# Reading a minibinder's interface with glutathione transferase

Our target was a glutathione transferase: MTEKPKLHYLNARGRMESTRWLLAAAGVEVGPELRHLKWNLLPDGSLLFQQVPIVEIDGMKLVQTRAILNYIASKYNLYGKDIKERALIDMYTEGIVDLTEMVFLLITCQPEERDAKTALVKEKIQNRYFPAFEKVSETVHALTLKAFYENRLGEAIVSLTPKL

We began from this 78-residue minibinder: MSKKERKKRGKKFVKLVEERLEEDKELFKNDPKFYKAYARLVRKLAKEFAKSDSSKAILLARIVAGLNIAIGILAAIQ

Structure prediction before any mutation:
Amino acid sequence: MTEKPKLHYLNARGRMESTRWLLAAAGVEVGPELRHLKWNLLPDGSLLFQQVPIVEIDGMKLVQTRAILNYIASKYNLYGKDIKERALIDMYTEGIVDLTEMVFLLITCQPEERDAKTALVKEKIQNRYFPAFEKVSETVHALTLKAFYENRLGEAIVSLTPKL
Amino acid sequence: MSKKERKKRGKKFVKLVEERLEEDKELFKNDPKFYKAYARLVRKLAKEFAKSDSSKAILLARIVAGLNIAIGILAAIQ
């Protein structure tokens, strides 16, 4: 019997949040999240790089957010049907990484600069990223349309990104 | 994925979206216009997720998760 994945992280959104969302999207139930204050509370070497997040799944203790996400996406057939769909997934993923890095940098800026920089970041989010992610609905419709064309009109007519 | 499984996953995903939106609403009380734009987008994406096959669901899930991470940090800074 396959055990539920176990998530090891702080009681916070943080870097584990993407994994929580992906497991929810896969319909996977998880056990209670295990909180760790110190890496040395895992004496069996399960902290490969002495950091969280850690996911116990399929007899493995996976670390590194991207590796965890890619394993779960592959396991549950959520990582594209082919290399073109996977490229789309990776493209939007890198956009999300760029967005989160921009926001993370606000934490390290000087307090007197923070309000002005936060306003600039909010403007970029609203004017660059929200419209780009609005287009993901069109990408979802394009994937649906591609399946329709492949069944009705022939496989050469439609790509995963016909007008993107 | 079966219709039953897709519906169950859709309910779980929407529940998580609304839980995070409720947390963010309070944190963005001083910028309700930005919160409204964010909430509108992520709710739209959640509705599309609930209707999507598994190959499309990953795009929607990763985007919603990424937005949630970024917005949660931004809210905490304010």
């Amino acid at each position: 019997m396959t055990e539920k994945p176990k998530l090891h992280y702080l009681n916070a959104r943080g870097r584990m949040e993407s994994t929580r969302w992906l497991l929810a999207a896969a319909g996977v139930e998880v056990g209670p999240e295990l909180r760790h204050l110190k890496w040395n509370l895992l004496p069996d070497g399960s902290l490969l790089f002495q950091q969280v997040p850690i996911v116990e799944i399929d007899g493995m203790k996976l670390v590194q957010t991207r590796a965890i996400l890619n394993y779960i996406a592959s396991k549950y057939n959520l990582y594209g049907k082919d290399i073109k769909e996977r490229a789309l997934i990776d493209m939007y993923t890198e956009g999300i990484v760029d967005l989160t890095e921009m926001v993370f940098l606000l934490i390290t800026c000087q307090p007197e600069e923070r309000d002005a920089k936060t306003a600039l970041v909010k403007e970029k989010i609203q004017n660059r990223y929200f419209p780009a992610f609005e287009k993901v609905s069109e990408t979802v419709h394009a994937l649906t349309l591609k399946a329709f064309y492949e069944n009705r009109l022939g496989e050469a007519i439609v790509s995963l990104t016909p007008k993107l | 994925m079966s219709k039953k499984e897709r519906k169950k996953r859709g309910k779980k995903f929407v529940k998580l979206v609304e839980e995070r939106l409720e947390e963010d609403k309070e944190l963005f009380k001083n910028d309700p216009k930005f919160y409204k734009a964010y909430a509108r987008l992520v709710r739209k994406l959640a509705k599309e997720f609930a209707k999507s096959d598994s190959s499309k669901a990953i795009l929607l899930a990763r985007i919603v998760a990424g937005l949630n991470i970024a917005i949660g940090i931004l809210a905490a800074i304010q």

Let's walk through the site. The binder's first helix lay over target W21 and A25 and formed salt bridges with target R13 and E17. The second covered target F130 and E134. The third ran from target I89 and V140 to target I107 and K122. Residues are the binder's unless I assign them to the target.

Every structure and effect here was computed by a predictive model, not measured. Each candidate was built on the best design so far, which I'll call the incumbent.

## The third helix and its flanking contacts

We started with A70R and Q78I. A70 had rested on target L99, while Q78 had grazed target K122. The variant was predicted to lose affinity and was dropped. R70 hydrogen-bonded to target T100 and I78 met target T118 and K122, but the binder shifted, perhaps to accommodate the long arginine.

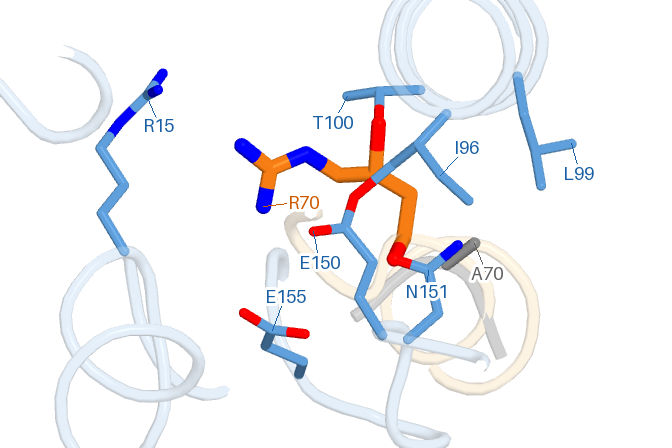
A70R near target I96, L99 and T100, with the old side chain gray, the new one orange and target residues blue. Only one of the repeated predictions is pictured each time, with dashes for its possible hydrogen bonds; a bond that most other predictions lack is treated as absent in the text.

Next came K56H and G66F. K56 had touched target V140, and G66 had skimmed target I96 and T100. This candidate was expected to associate about as readily as the incumbent, which stayed. H56 hydrogen-bonded to target E85, and F66 reached target S18, L69, I96 and V97. The contacts didn't explain why this brought no gain.

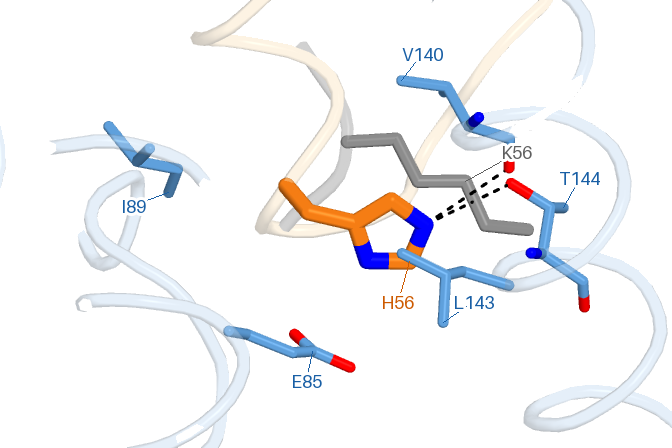
K56H beside target E85, V140 and L143.

R20F was paired with L74K. Binder R20 had formed a salt bridge with target E17 and a backbone hydrogen bond with target R13; L74 had leaned on target K122. Predicted binding deteriorated sharply, and neither mutation was kept. The binder shifted, F20 lacked both polar links, and K74 sat near target K122. Losing a charge pair while introducing repulsion was a plausible cause.

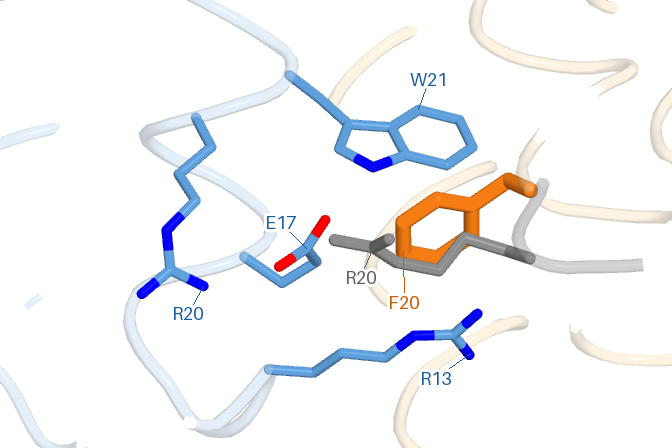
Binder mutation R20F among target R13, E17, R20 and W21.

Then we had A37R and K56L, where A37 had touched target F130 and K56 target V140. The computed outcome was a large gain in binding, and this became the incumbent. R37 stayed against target F130, hydrogen-bonded to the backbone of target Q126, and replaced K44 as the salt-bridge partner of target E134. L56 nestled among target E85, L88, V140 and L143, a mostly hydrophobic patch that probably suited leucine. Either mutation, or both, could have been responsible.

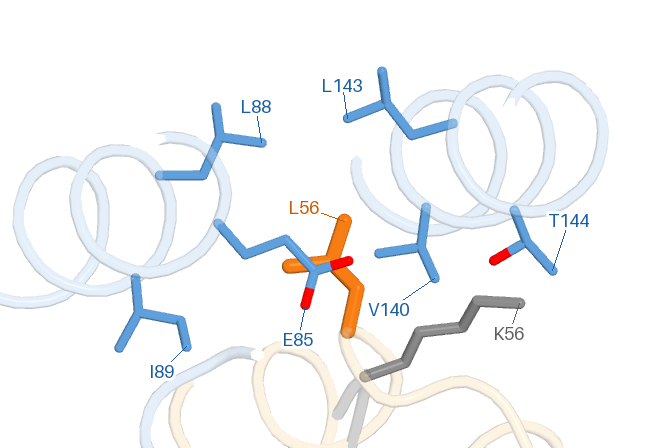
K56L among target E85, L88, V140 and L143.

## Around target T100 and W21

K12A came with A70S. K12 had brushed target A24 and G27 through E29, and A70 had lain on target L99. The modelled interaction was neither stronger nor weaker, so the incumbent stood. A12 made no lasting contact, while S70 added a hydrogen bond to target T100, which may only have repaid the cost of taking a hydroxyl out of water.

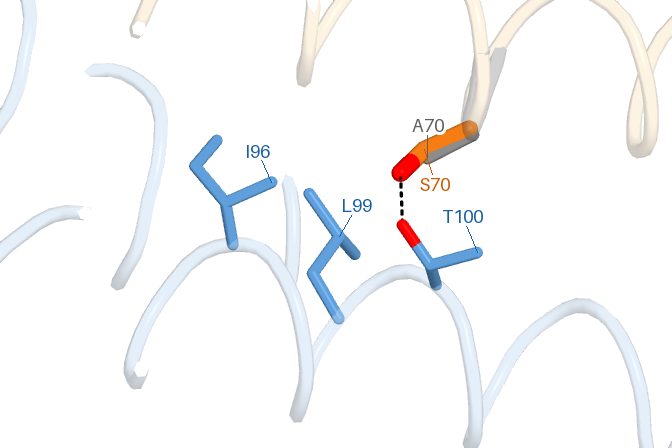
A70S beside target I96, L99 and T100.

L16W and A70T changed residues that had touched target W21 and L99, respectively. The pair seemed unfavorable to predicted binding and was set aside. W16 spread across target R20, W21 and A24, and T70 met target V103. Meanwhile R9 and F49 lost their packing on target A25, so the bulky indole may have disturbed its neighbors, though the threonine could also have contributed.

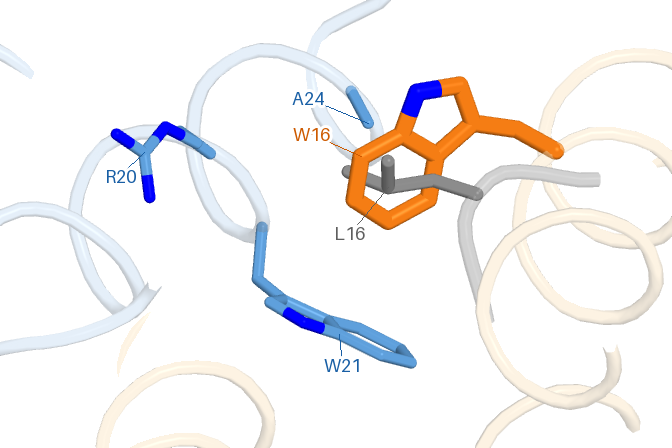
L16W near target R20, W21 and A24, with the old binder laid onto the new pose.

V64Y and Q78R followed. V64 had sat against target W21, and in this incumbent Q78 had hydrogen-bonded to target K122. The variant was predicted to lose a great deal of affinity and was dropped. Y64 still met target W21, possibly crowding it, while R78 exchanged the hydrogen bond for a positive charge beside the target's lysine.

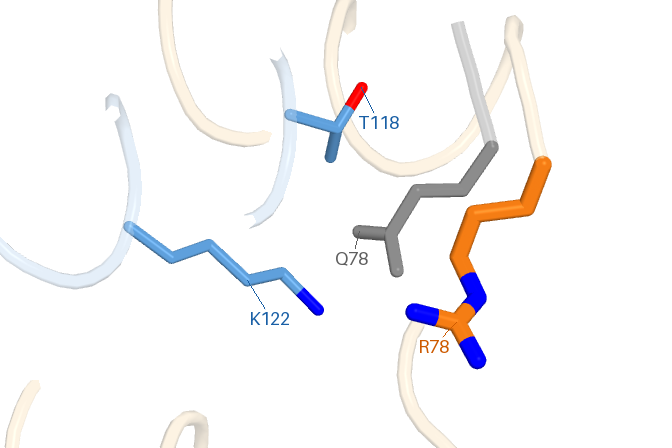
Q78R near target T118 and K122.

## Target E134 and the face beneath the third helix

Another candidate combined R37D and K44N. R37 had paired with target E134, while K44 had only grazed target E134 and S137. It was expected to associate less readily, and the incumbent stayed. D37 still touched target F130 and hydrogen-bonded to target Q126, and N44 remained marginal. Aspartate cannot form a salt bridge with glutamate, which likely contributed to the loss.

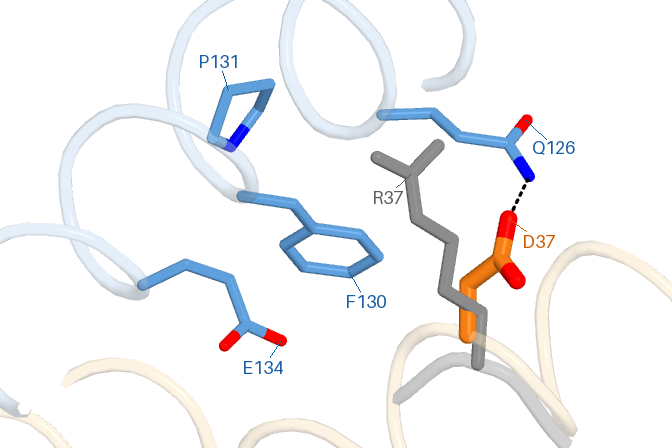
R37D near target Q126, F130 and E134.

L56S came with I58M. L56 had contacted target E85, L88, V140 and L143, and I58 target L78. Modelled binding deteriorated greatly, so both were discarded. M58 reached further, adding target L22, A73, Y79 and I89, but S56 held no stable contact. A small polar serine probably left the hydrophobic patch uncovered, although methionine may also have fitted poorly.

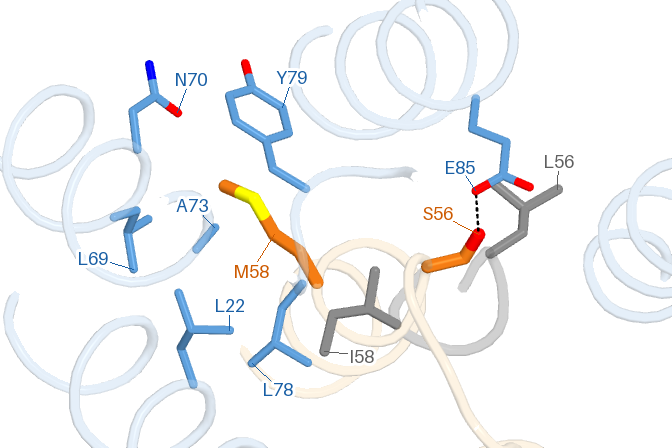
I58M and L56S with target L22, A73, L78, Y79 and E85.

Then came V64A and I69G. V64 had rested on target W21, and I69 on target E17 and S18. The predicted outcome was a gain in binding, and both mutations joined the incumbent. A64 still touched target W21, while G69 only skimmed target G14 and E17. Elsewhere V42 reached target W21, and I58 and R62 reached target L22. Less bulk at one or both positions may have let the helices settle more comfortably.

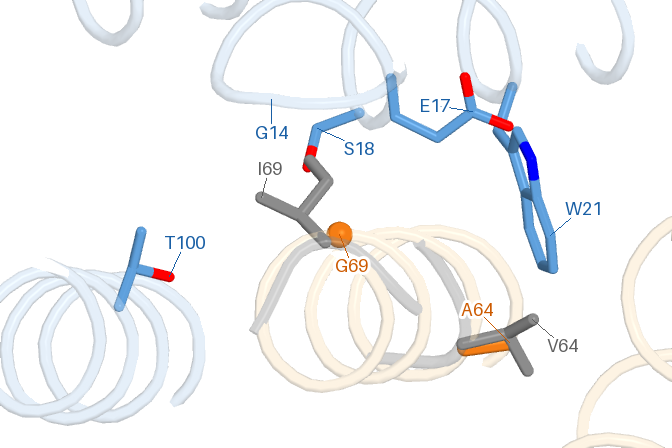
I69G and V64A near target G14, E17, S18 and W21.

## The surfaces at target L99 and V140

L45M was tried with A70I. L45 had lightly brushed target F133, V136 and S137, and A70 now lay on target L99 and T100. Relative to the incumbent, the computed interaction was essentially unchanged, and neither was kept. M45 settled against target F133 and S137, and I70 added target I96. Losses at S54 and L56 may have offset that extra packing.

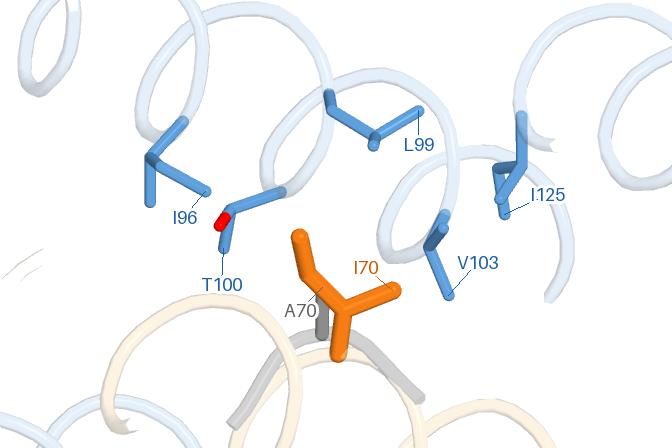
A70I among target I96, L99 and T100.

A70I appeared again with A57Y, whose alanine had scarcely reached target V140. The pair seemed inconsequential for predicted binding, so the incumbent remained. Y57 lay on target V140 and T144 and hydrogen-bonded to target H141, while I70 kept alanine's partners. The nearby S54 and S55 lost hydrogen bonds to the target, suggesting an even trade.

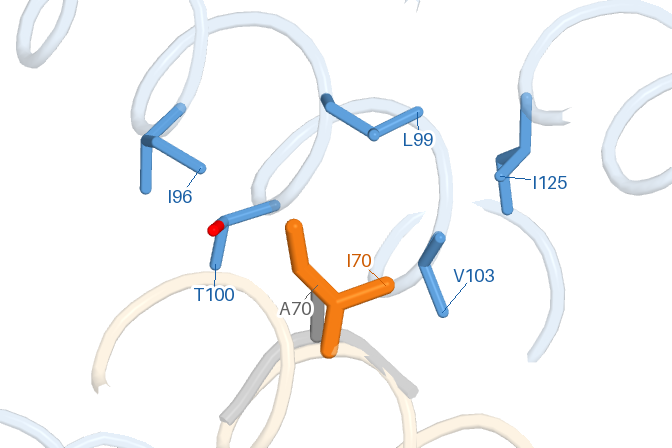
A70I beside target L99, T100 and V103.

A57Y was then combined with A46S, at a position with no lasting target contact. This variant was predicted to keep about the incumbent's affinity and did not replace it. S46 just grazed target W21, and Y57 again covered target V140 and T144. Apparently that added coverage offered little.

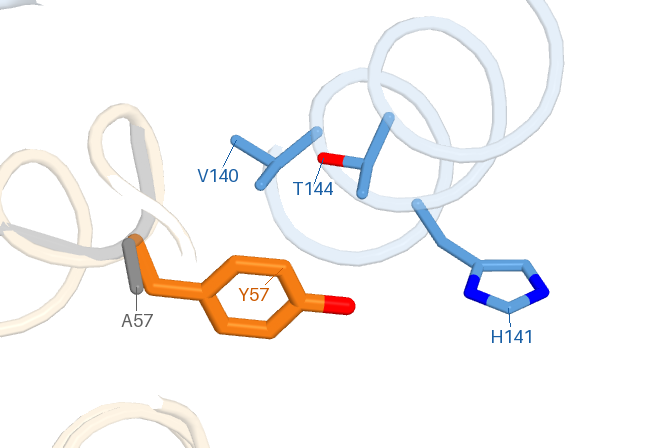
A57Y beside target V140, H141 and T144.

## The patches around target A25, F130 and E85

Next were R9M and F34I. R9 had lain along target A25 through G27, hydrogen-bonding to the backbone of the first; F34 had touched target K122, I125, Q126 and F130. The candidate was expected to associate about as readily as the incumbent, which stayed. M9 retained target A25 and G27 without the hydrogen bond, and I34 lost only target I125. Hydrophobic replacements evidently preserved enough packing.

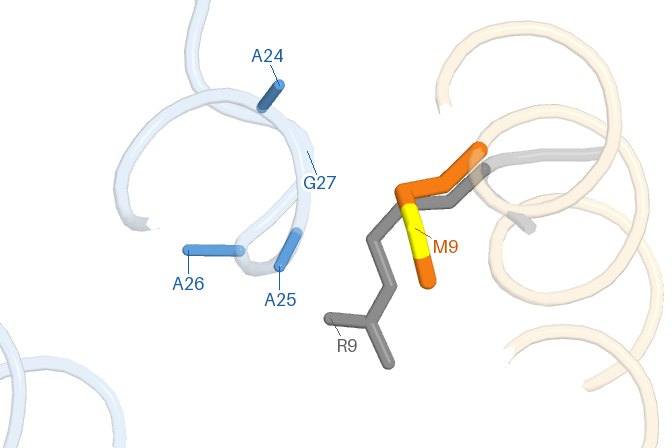
R9M along target A24, A25, A26 and G27.

L16F and A70V altered the leucine on target W21 and the alanine on target L99 and T100. Modelled binding held steady, and neither was carried forward. F16 added target R20 and A24, while V70 kept the same partners. Binder R9 and R20 lost some packing, perhaps cancelling what the ring added.

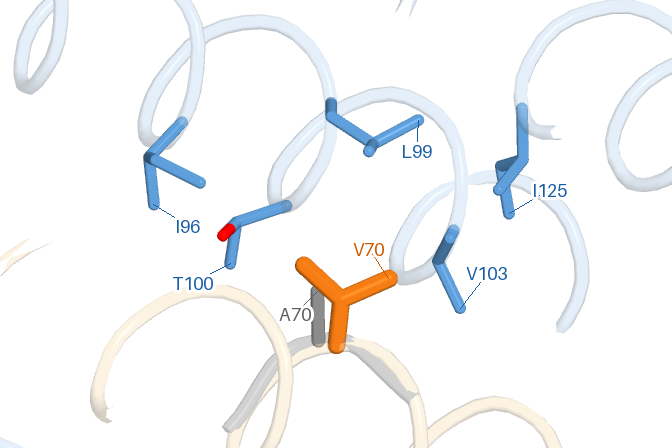
A70V near target I96, L99 and T100.

E23L came with L56R. E23 had formed a salt bridge with target R13, and L56 had touched target E85, I89, V140 and L143. The predicted outcome was a loss of binding, so the incumbent stood. L23 made no steady contact. R56 paired with target E85, but lost target I89 and L143 and approached the positive target K81. The new salt bridge probably could not cover those combined costs.

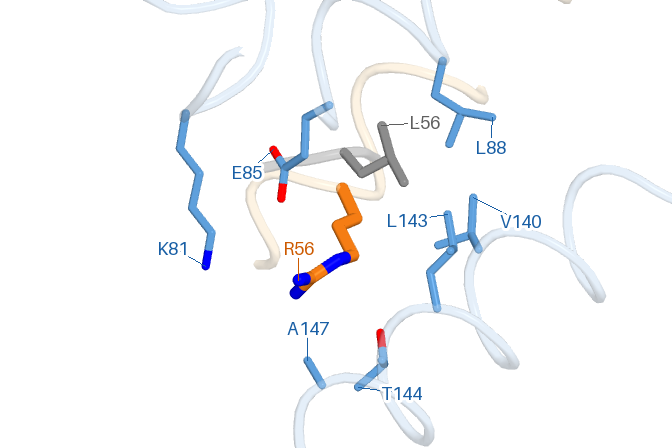
L56R among target K81, E85, V140 and L143.

F34E was paired with I58L. F34 had covered target K122, I125, Q126 and F130, and I58 target L22 and L78. The computed interaction became much weaker, and the pair was dropped. L58 kept isoleucine's partners, whereas E34 only brushed target K122 and Q126. Lost hydrophobic packing at position 34 was the likelier cause, though the altered shape at 58 was never tested alone.

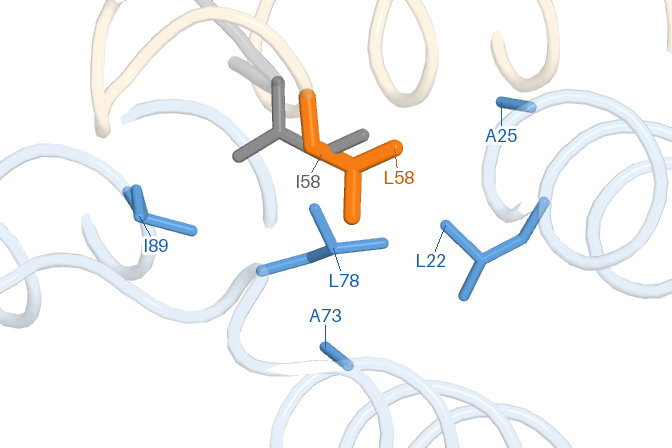
I58L near target L22, A73 and L78.

## The interface as a whole

The best design carried A37R, K56L, V64A and I69G, and was predicted to bind far better than the start, with a confidently modelled interface.

Here is its sequence: MSKKERKKRGKKFVKLVEERLEEDKELFKNDPKFYKRYARLVRKLAKEFAKSDSSLAILLARIAAGLNGAIGILAAIQ

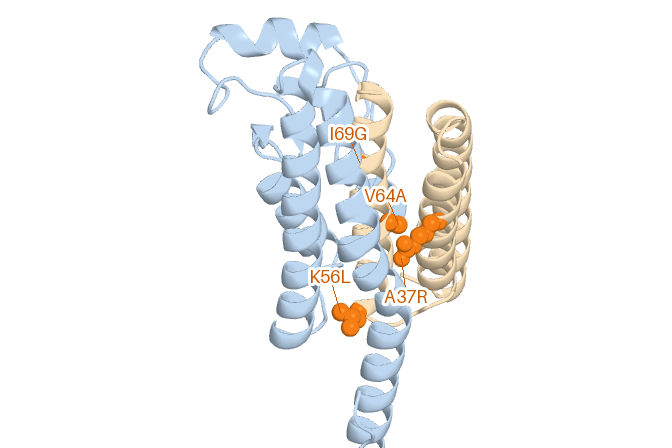
The final complex, with the target pale blue, the binder pale orange and the side chains that differ from the start as orange spheres.

So what did this target want? Mutations always came in pairs, so each preference is an inference. The predictions favored leucine at 56 against target V140 and L143, a hydrophobic phenylalanine or isoleucine at 34 against target F130, and arginine at 37 within reach of target E134. They also favored small residues at 64 and 69, facing target W21 and E17. The best design retained F13, L16 and V17 around target W21, along with salt bridges from binder R20 to target E17 and from E23 to target R13.

Position 70 accepted alanine, serine, valine or isoleucine, and added bulk at 45 or 57 brought no clear benefit. The predictions disfavored candidates that removed those salt bridges, put serine or arginine in place of L56, made 34 or 37 acidic, or set tyrosine at 64. They also argued against a positive charge at 74 or 78, beside target K122.